A tyrosine on a beta strand, with glutamates on either side of it in the fold, is the landmark of this site on the target, a thioesterase domain-containing protein. The binder is an antibody Fv made of VH and VL chains. Every structure and effect reported here is computed, not measured.

Target sequence: MTEEIFEAIRRRVAEEPYAEKMGLKLVEVAEGYALVEMRFTEEMENIFGMAHGGAIFSLIDEAFEVASNSHGTVSVALSMSVTYVSSPKKGETLQAEAEEVSRSNRVATYDIRVKTAGGDLIAICQALVYRKRDPLPFI

Starting design: VH: QVQLVQSGAEVKKPGASVKVSCKASGYTFTYYLMHWVRQAPGQGLEWMGRIAIESGITKYAPRLQDRVTMTRDTSTSTVYMELSSLRSEDTAVYYCARGGAGYIDYWGQGTTVTVSS VL: DVVMTQSPLSLPVTLGQPASISCKSSQSLLYNNVYKNLNWFQQRPGQSPRRLIYEISNRASGVPDRFSGSGSGTDFTLKISRVEAEDVGVYYCMQLFGNTFTFGQGTRLEIK

The predicted pose of the binder on its target:
């Protein structure tokens, strides 16, 4: 069961058009845990030439999506609160580490942190899901 | 069947380091996190930290952060915990414990580390 | 610092009688009221801990139904409806706070 879930998640992320477009790579999925990486490219710059908050949010959201669905049932995002701490430099690889803080039958919370490979903190996020009983549709 | 088999007992002097191993079997090693918990003689349980297996990313208890290092070898399904600058207060049974980011379910047999002058 | 306080620390019980162990957290009610992350572990003499209860009230596999967990907010309870000789050991509550685990100091259950 757990092995089927994680293999299916890895396959589904590898086939996800948005993940391909943004260069989101699933590095690790485990129980209530995910690590996703993304290289900050020129195409992700905002009007000031800095990392677009939406690009960083895409990285956060992918890690959160994987971690929250790692238990094999559907989780739907209810809220995400992001604080952008600093801007990365072009060409840097960013990692989002999502980890489950708490889980009940209906609700779970996750902490997501985005860092550069050198350990510089880029963003933090606290996120909340509603948990359904339905199995993941792609299993 | 999930099994966590730890290395044998250790006797160390203050100021030395100890490295305890934990070999996992009966499950897919990279799909879980590994936690370490210690228990001083006659005392309760103290969480030391955990490691995410595939990436090797760690989180440590603040009290121990400067002295503890956790690593893994995915080719042998083994996790290591190293505690440096040992003190007599570090005398304890050290457990590896499998879990997720938010839980612990299976424990190793424990490794007794004795720190004495 | 987050503290989990168990009471009593020593619990002598007559065989066949009920037992009750309390666990109180110093943490904010928000996490405890919304999220069910409180666990109970049993450590029999000379053995490593084993999980008894997860998510406040769910029995782990192989745990007899005489064990039950309850509680909310900062106050949690483990109950044994009829204590048996094999129940001797130390019982720990554990809760996740900010991605770190905190254990109670333990309750030693003994047969008097």
């Amino acid at each position: 069961m757990t092995e089927e879930i994680f293999e299916a998640i890895r396959r589904r992320v590898a086939e996800e058009p948005y993940a391909e477009k943004m260069g989101l790579k699933l590095v690790e999925v485990a129980e209530g845990y995910a690590l996703v990486e993304m290289r900050f490219t020129e195409e992700m710059e905002n009007i000031f030439g800095m990392a677009h908050g939406g690009a960083i949010f895409s990285l956060i959201d992918e890690a959160f999506e994987v971690a929250s669905n790692s238990h094999g049932t559907v989780s739907v995002a209810l809220s995400m609160s992001v604080t952008y701490v600093s801007s990365p430099k072009k060409g840097e690889t960013l990692q989002a580490e999502a980890e489950e803080v708490s889980r009940s039958n209906r609700v779970a919370t996750y902490d997501i942190r985005v860092k550069t490979a050198g350990g510089d903190l880029i963003a933090i996020c606290q996120a909340l899901v509603y948990r359904k009983r339905d199995p993941l549709p792609f299993i | 069947q999930v099994q966590l088999v730890q290395s044998g007992a250790e006797v160390k002097k203050p100021g030395a380091s100890v490295k305890v191993s934990c070999k996992a079997s009966g499950y897919t090693f990279t799909y879980y996190l590994m936690h370490w918990v210690r228990q001083a003689p006659g005392q309760g349980l103290e969480w030391m930290g955990r490691i995410a297996i595939e990436s090797g990313i760690t989180k440590y208890a603040p009290r121990l952060q400067d002295r503890v290092t956790m690593t893994r070898d995915t080719s042998t399904s083994t996790v290591y915990m190293e505690l440096s600058s040992l003190r007599s207060e570090d005398t304890a049974v050290y457990y590896c414990a499998r879990g997720g980011a938010g839980y612990i379910d299976y424990w190793g047999q424990g490794t007794t580390v004795t720190v004495s002058s | 610092d987050v503290v989990m306080t168990q009471s009593p620390l020593s619990l002598p019980v007559t065989l066949g009688q009920p037992a009750s162990i309390s666990c109180k957290s110093s943490q904010s009610l928000l996490y405890n009221n919304v999220y069910k992350n409180l666990n109970w572990f049993q450590q029999r003499p000379g053995q490593s801990p084993r999980r008894l209860i997860y998510e406040i009230s769910n029995r782990a596999s192989g745990v007899p139904d005489r064990f039950s967990g309850s509680g909310s907010g900062t106050d949690f309870t483990l109950k044994i409806s009829r204590v048996e000789a094999e129940d001797v050991g130390v019982y720990y509550c554990m809760q996740l706070f900010g991605n770190t685990f905190t254990f109670g100091q333990g309750t030693r259950l003994e047969i008097k």

Numbering runs sequentially along each chain, not by an antibody scheme. Binder residues carry a VH or VL label, and unlabelled residues are the target's.

At the start, VH Leu33 and VH Ala52 rest against that tyrosine, Tyr33. CDR-H2 hydrogen-bonds to Glu28 and forms salt bridges with Arg10, Glu97 and Glu99. CDR-H1 meets the target's N-terminal helix, CDR-H3 meets Glu31, and VL covers the stretch around Arg103. Each variant is made from, and compared with, the best design so far, called the reference.

Q: Does VH A52Y cost us anything in predicted binding to the target?

A: Yes, a great deal, and the reference stands. The methyl group of VH Ala52, in CDR-H2, fits against the ring of Tyr33. With tyrosine there, the antibody cannot be placed reliably, so no new contacts can be read. Probably the space is too shallow for another ring.

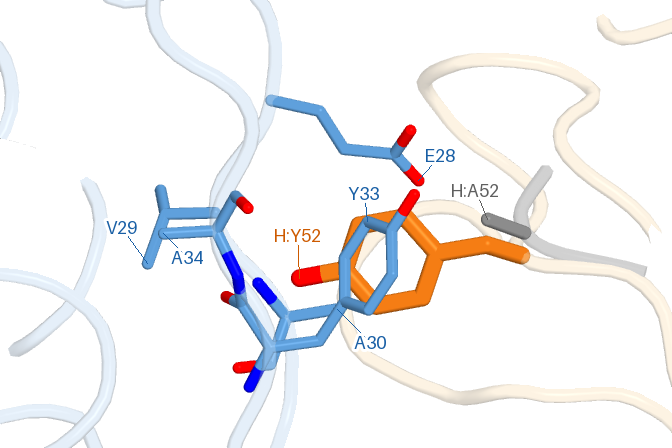
VH A52Y is laid onto the reference pose near Glu28, Ala30 and Tyr33, with the old side chain gray, the new one orange and target residues blue. Throughout, dashed lines are the polar contacts of just the one model drawn; only those that persist from model to model count as bonds in the text.

Q: Is the VH S55H variant predicted to out-bind the reference?

A: No, it falls far short and is set aside. VH Ser55, also in CDR-H2, hydrogen-bonds to Glu28 through both its backbone and its hydroxyl. The histidine variant yields no dependable complex. A short hydroxyl suits a nearby glutamate, and an imidazole ring may be unable to copy that geometry.

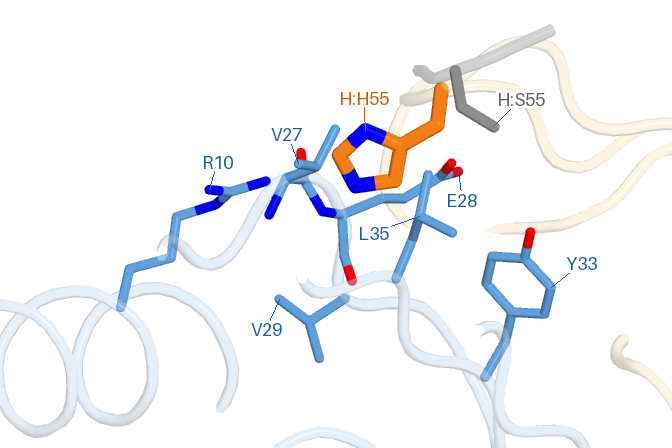
VH S55H is overlaid on the reference pose beside Val27, Glu28 and Leu35.

Q: How would you characterise the modelled effect of VH G102N on binding?

A: Favourable: predicted binding improves, and this variant becomes the reference. VH Gly102, in CDR-H3, only grazes Glu100, whereas asparagine hydrogen-bonds to it. An amide can bond without adding charge, which plausibly suits this acidic surface.

Other contacts shift too, so the new bond may not be the whole explanation. VH Thr28 adds a backbone hydrogen bond to Glu3, and VH Tyr32 moves from Glu31 to Glu3. VH Tyr31 gains contact with Glu7 but gives up its backbone bond to Glu31, and VH Ala101 leaves Glu99.

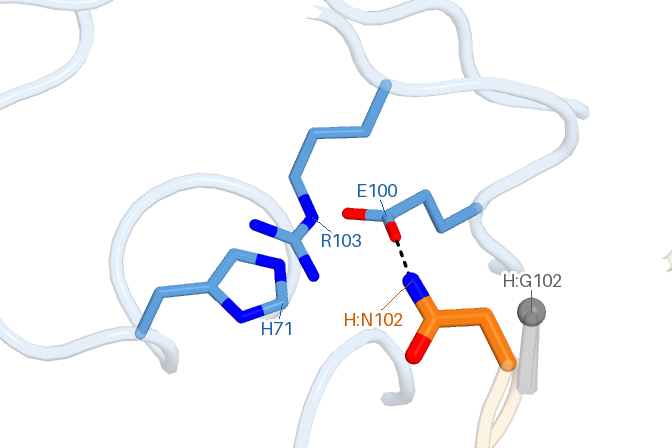
VH G102N is shown with His71, Glu100 and Arg103.

Q: Is predicted binding preserved, improved or reduced following VH A101N?

A: Improved, and the substitution joins VH G102N in the reference. VH Ala101, in CDR-H3, bonds backbone to backbone with Glu31 and lies against Gly32. Asparagine keeps those contacts, reaches Glu99 and hydrogen-bonds to the backbone of Glu100. The gain likely comes from a polar side chain long enough to link these two segments of the target.

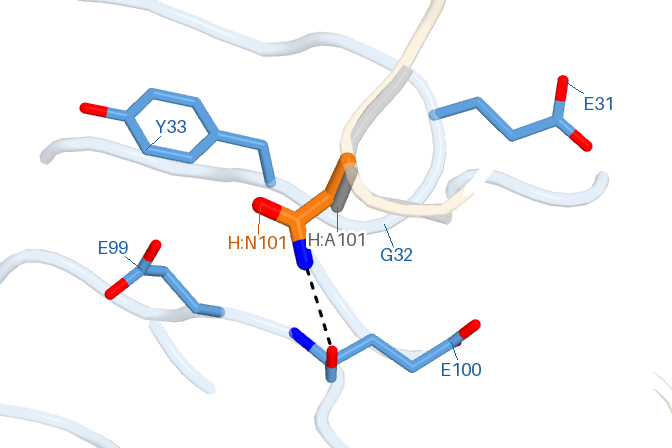
VH A101N is shown with Glu31, Gly32, Glu99 and Glu100.

Q: Does VL L96S cost us any computed binding?

A: No, it gains predicted binding and is carried forward. In the reference, VL Leu96 of CDR-L3 only brushes Glu100 and Val101, and serine keeps just a faint contact with Val101. Elsewhere, VL Glu55 comes close to Glu31, a pairing of like charges that would not normally help. The contacts do not explain this gain.

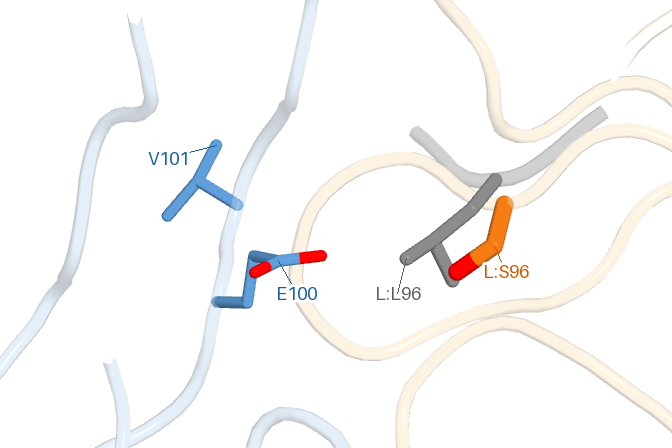
VL L96S is shown with Glu100 and Val101.

Q: Can we expect the VH R50V variant to out-bind the reference?

A: No, it is predicted to fall far short, so the arginine stays. VH Arg50, in CDR-H2, forms salt bridges with Glu97 and Glu99. With valine, no trustworthy binding arrangement emerges. Valine has neither the reach nor the positive charge to pair with those carboxylates, which is the likely cause.

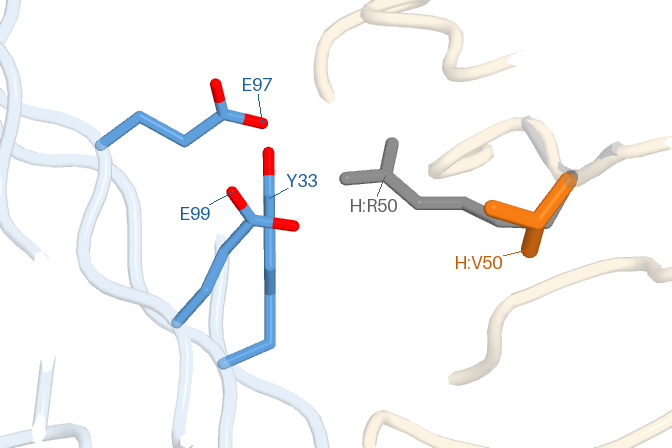
VH R50V is laid onto the reference pose near Tyr33, Glu97 and Glu99.

Q: What is the character of the predicted effect of VH T30P?

A: Neutral: modelled binding is about the same, and the reference keeps threonine. VH Thr30, in CDR-H1, lies at the fringe of Glu28 and Val29, and so does proline. Losing a hydroxyl and restricting the backbone seems to matter little where contact is so light.

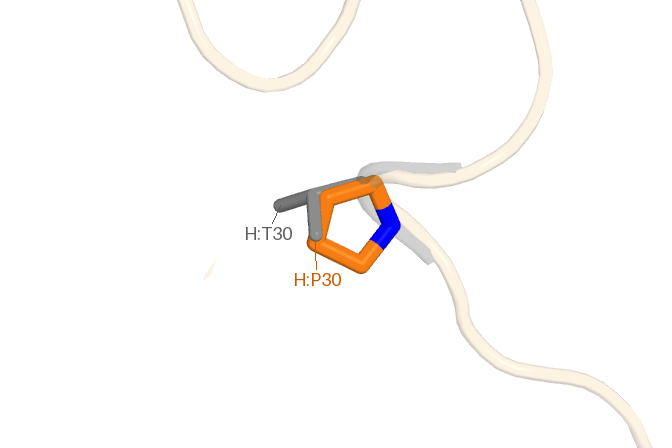
VH T30P is shown with no target residue close enough to draw.

Q: Following VH A52R, is computed binding preserved, improved or reduced?

A: Greatly reduced, and the alanine remains. Where VH Ala52 sits against Tyr33, arginine leaves the complex without a reliable placement. A positive charge might seem attractive near so many glutamates, but arginine and tyrosine fare alike here despite their different chemistry. That points to size as the shared problem.

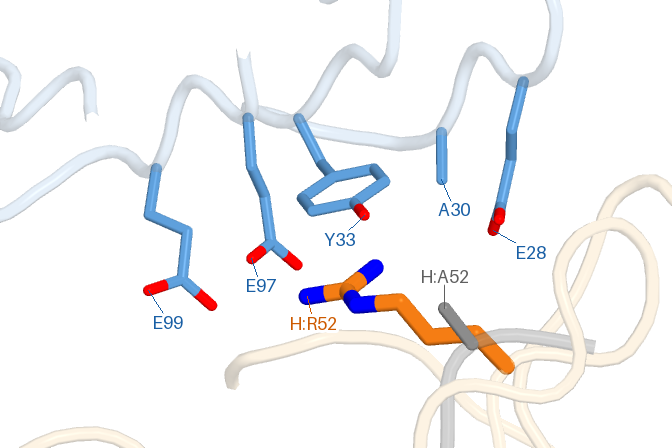
VH A52R is shown with Glu28, Tyr33, Glu97 and Glu99.

Q: Is there a cost in predicted binding for VH K59Y?

A: Yes, a large one, and the substitution is dropped. VH Lys59, in CDR-H2, forms a salt bridge with Glu99. The tyrosine variant's position on the target is too uncertain to interpret. A rigid, neutral ring presumably cannot replace a flexible, positive side chain at this acidic patch.

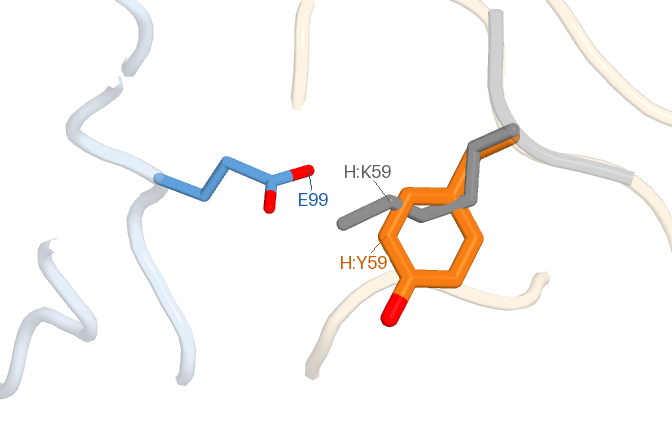
VH K59Y is overlaid on the reference pose beside Glu99.

Q: Made again in the current background, can VH S55H out-bind the reference in the prediction?

A: No, it again falls far short, and serine is kept. This time the contacts can be read. Histidine leans on Val27 and Leu35, and the hydrogen bonds that VH Ser55 makes to Glu28 are gone. VH Glu54 also loses contact with Val27, as does VH Asn101 with Glu99. The new nonpolar contact appears to be a poor trade.

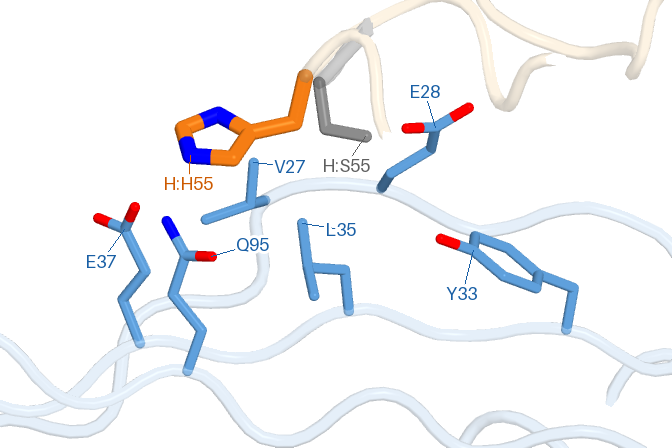
VH S55H is shown with Val27, Glu28 and Leu35.

Q: How should we characterise the computed effect of VH S55R on binding?

A: Unfavourable: predicted binding suffers, and the reference is unchanged. Arginine likewise swaps the hydrogen bonds to Glu28 for contact with Val27 and Leu35, but it also reaches Glu37 for a salt bridge. That may be why its penalty is smaller than histidine's. Both substitutions suggest that bonding to Glu28 is this position's main job.

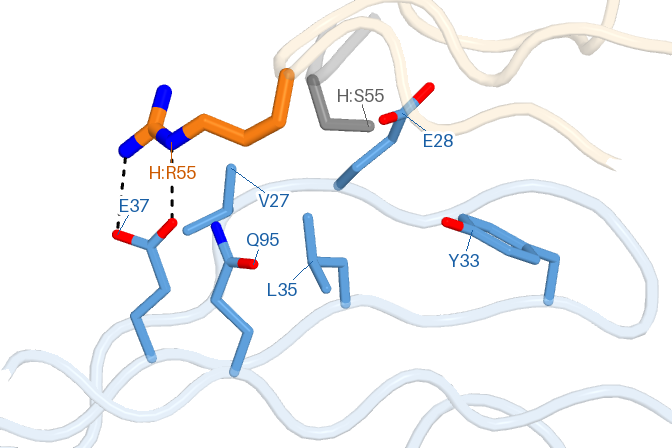
VH S55R is shown with Val27, Glu28, Leu35 and Glu37.

Q: Is modelled binding preserved, improved or reduced following VH G100R?

A: Sharply reduced, so the glycine stays. VH Gly100, in CDR-H3, makes only glancing contact with Glu31, and the arginine variant settles into no convincing complex. Contacts alone do not explain this. The loop may need glycine's flexibility, or it may lack room for a long side chain.

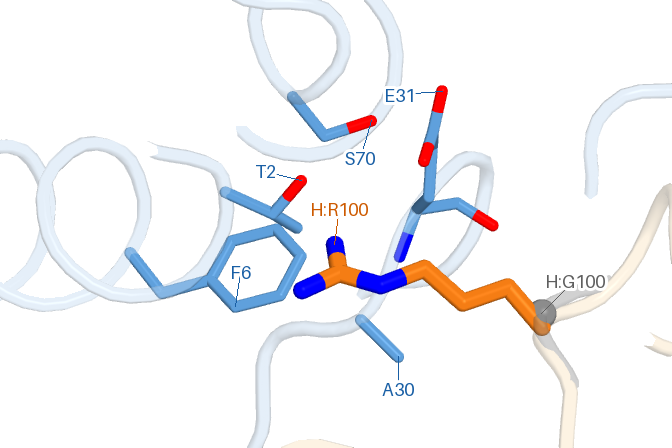
VH G100R is laid onto the reference pose near Phe6, Ala30 and Glu31.

Q: Does VL F101Y cost us anything in expected binding?

A: Yes, predicted binding weakens, and phenylalanine is retained. Neither residue at this CDR-L3 position touches the target consistently, and the only contact gained is between VH Ile57 and Glu97. The loss is therefore unexplained at the interface, though the added hydroxyl could disturb packing within the Fv.

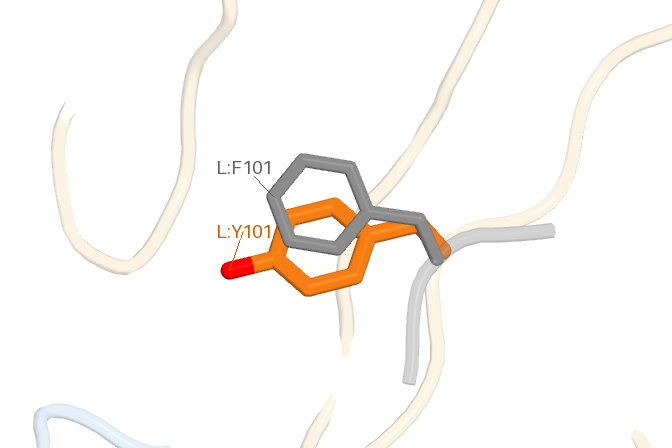
VL F101Y is shown with no target residue near enough to include.

Q: Can the VH I53H variant be expected to out-bind the reference?

A: No, it is predicted to fall short and is not kept. VH Ile53, in CDR-H2, hydrogen-bonds to Glu28 through its backbone, and histidine does the same. VH Tyr31 even gains contact with Val29, and VL Asn99 gains a hydrogen bond to Glu99. These changes do not account for the decline. Perhaps the branched, nonpolar isoleucine supports the loop's shape better.

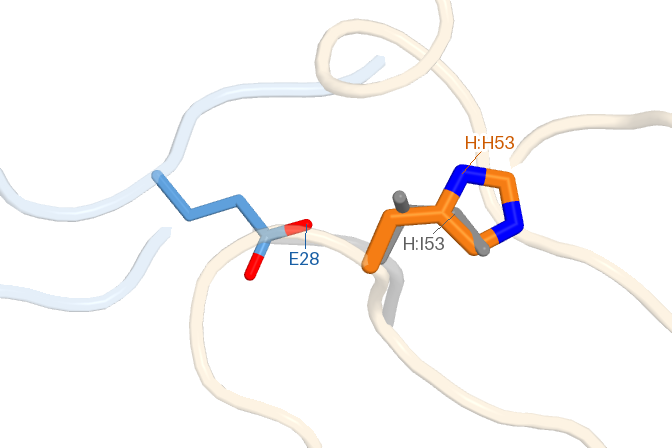
VH I53H is shown with Glu28.

Q: How would you describe the predicted effect of VH N101D on binding?

A: Strongly unfavourable: modelled binding suffers badly, and asparagine stays. VH Asn101 engages Glu31, Gly32, Glu99 and the backbone of Glu100. With aspartate, the antibody docks differently, and the new residue forms a salt bridge with Arg10 and a backbone hydrogen bond to Lys25. Aspartate lacks asparagine's side-chain donor, but so does alanine, which supports the original pose. Repulsion from the surrounding glutamates is thus the likelier cause of the move.

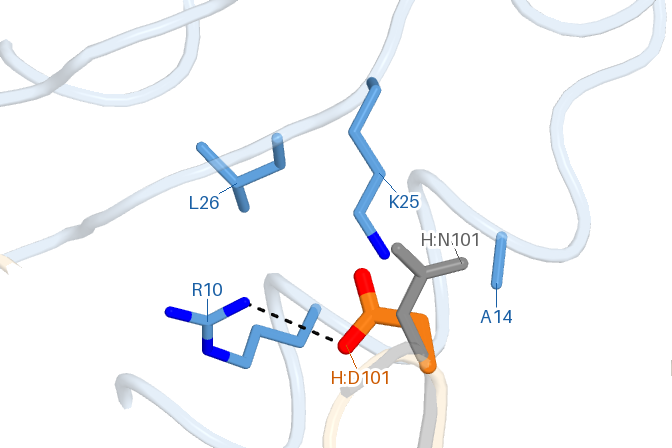
VH N101D is shown near Arg10, Ala14, Lys25 and Leu26, with the earlier binder laid onto the new pose.

The best design overall carries VH G102N, VH A101N and VL L96S. It is predicted to bind far better than the start, and its interface is modelled with confidence.

Final design: VH: QVQLVQSGAEVKKPGASVKVSCKASGYTFTYYLMHWVRQAPGQGLEWMGRIAIESGITKYAPRLQDRVTMTRDTSTSTVYMELSSLRSEDTAVYYCARGGNNYIDYWGQGTTVTVSS VL: DVVMTQSPLSLPVTLGQPASISCKSSQSLLYNNVYKNLNWFQQRPGQSPRRLIYEISNRASGVPDRFSGSGSGTDFTLKISRVEAEDVGVYYCMQSFGNTFTFGQGTRLEIK

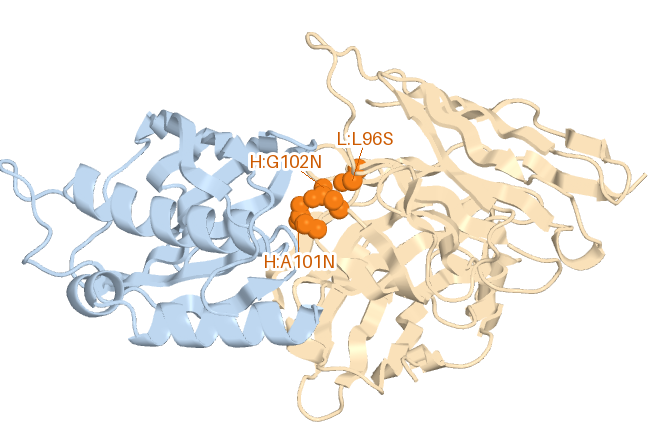
The whole final complex has the target in pale blue and the binder in pale orange, with VH A101N, VH G102N and VL L96S as orange spheres.

The predictions favour a binder that meets this acidic surface with well-placed positive charges and short, neutral hydrogen bonders. In CDR-H2, that means VH Arg50 facing Glu97 and Glu99, VH Lys59 facing Glu99, the hydroxyl of VH Ser55 on Glu28, and the small VH Ala52 against Tyr33. In CDR-H3, they favour the amides of VH Asn101 and VH Asn102, which bond to the backbone of Glu100. CDR-H1 on Glu3, and VL Lys36 and VL Glu55 around Arg103, complete the modelled interface, although these contacts are not tested directly.

For reasons the contacts leave open, the predictions also prefer VH Ile53, VH Gly100, VL Ser96 and VL Phe101 to the alternatives tried. They disfavour bulk at VH positions 52, 55 and 100, even when it brings a positive charge. They also weigh against removing the positive charge at VH position 50 or 59, and against a negative charge at VH position 101.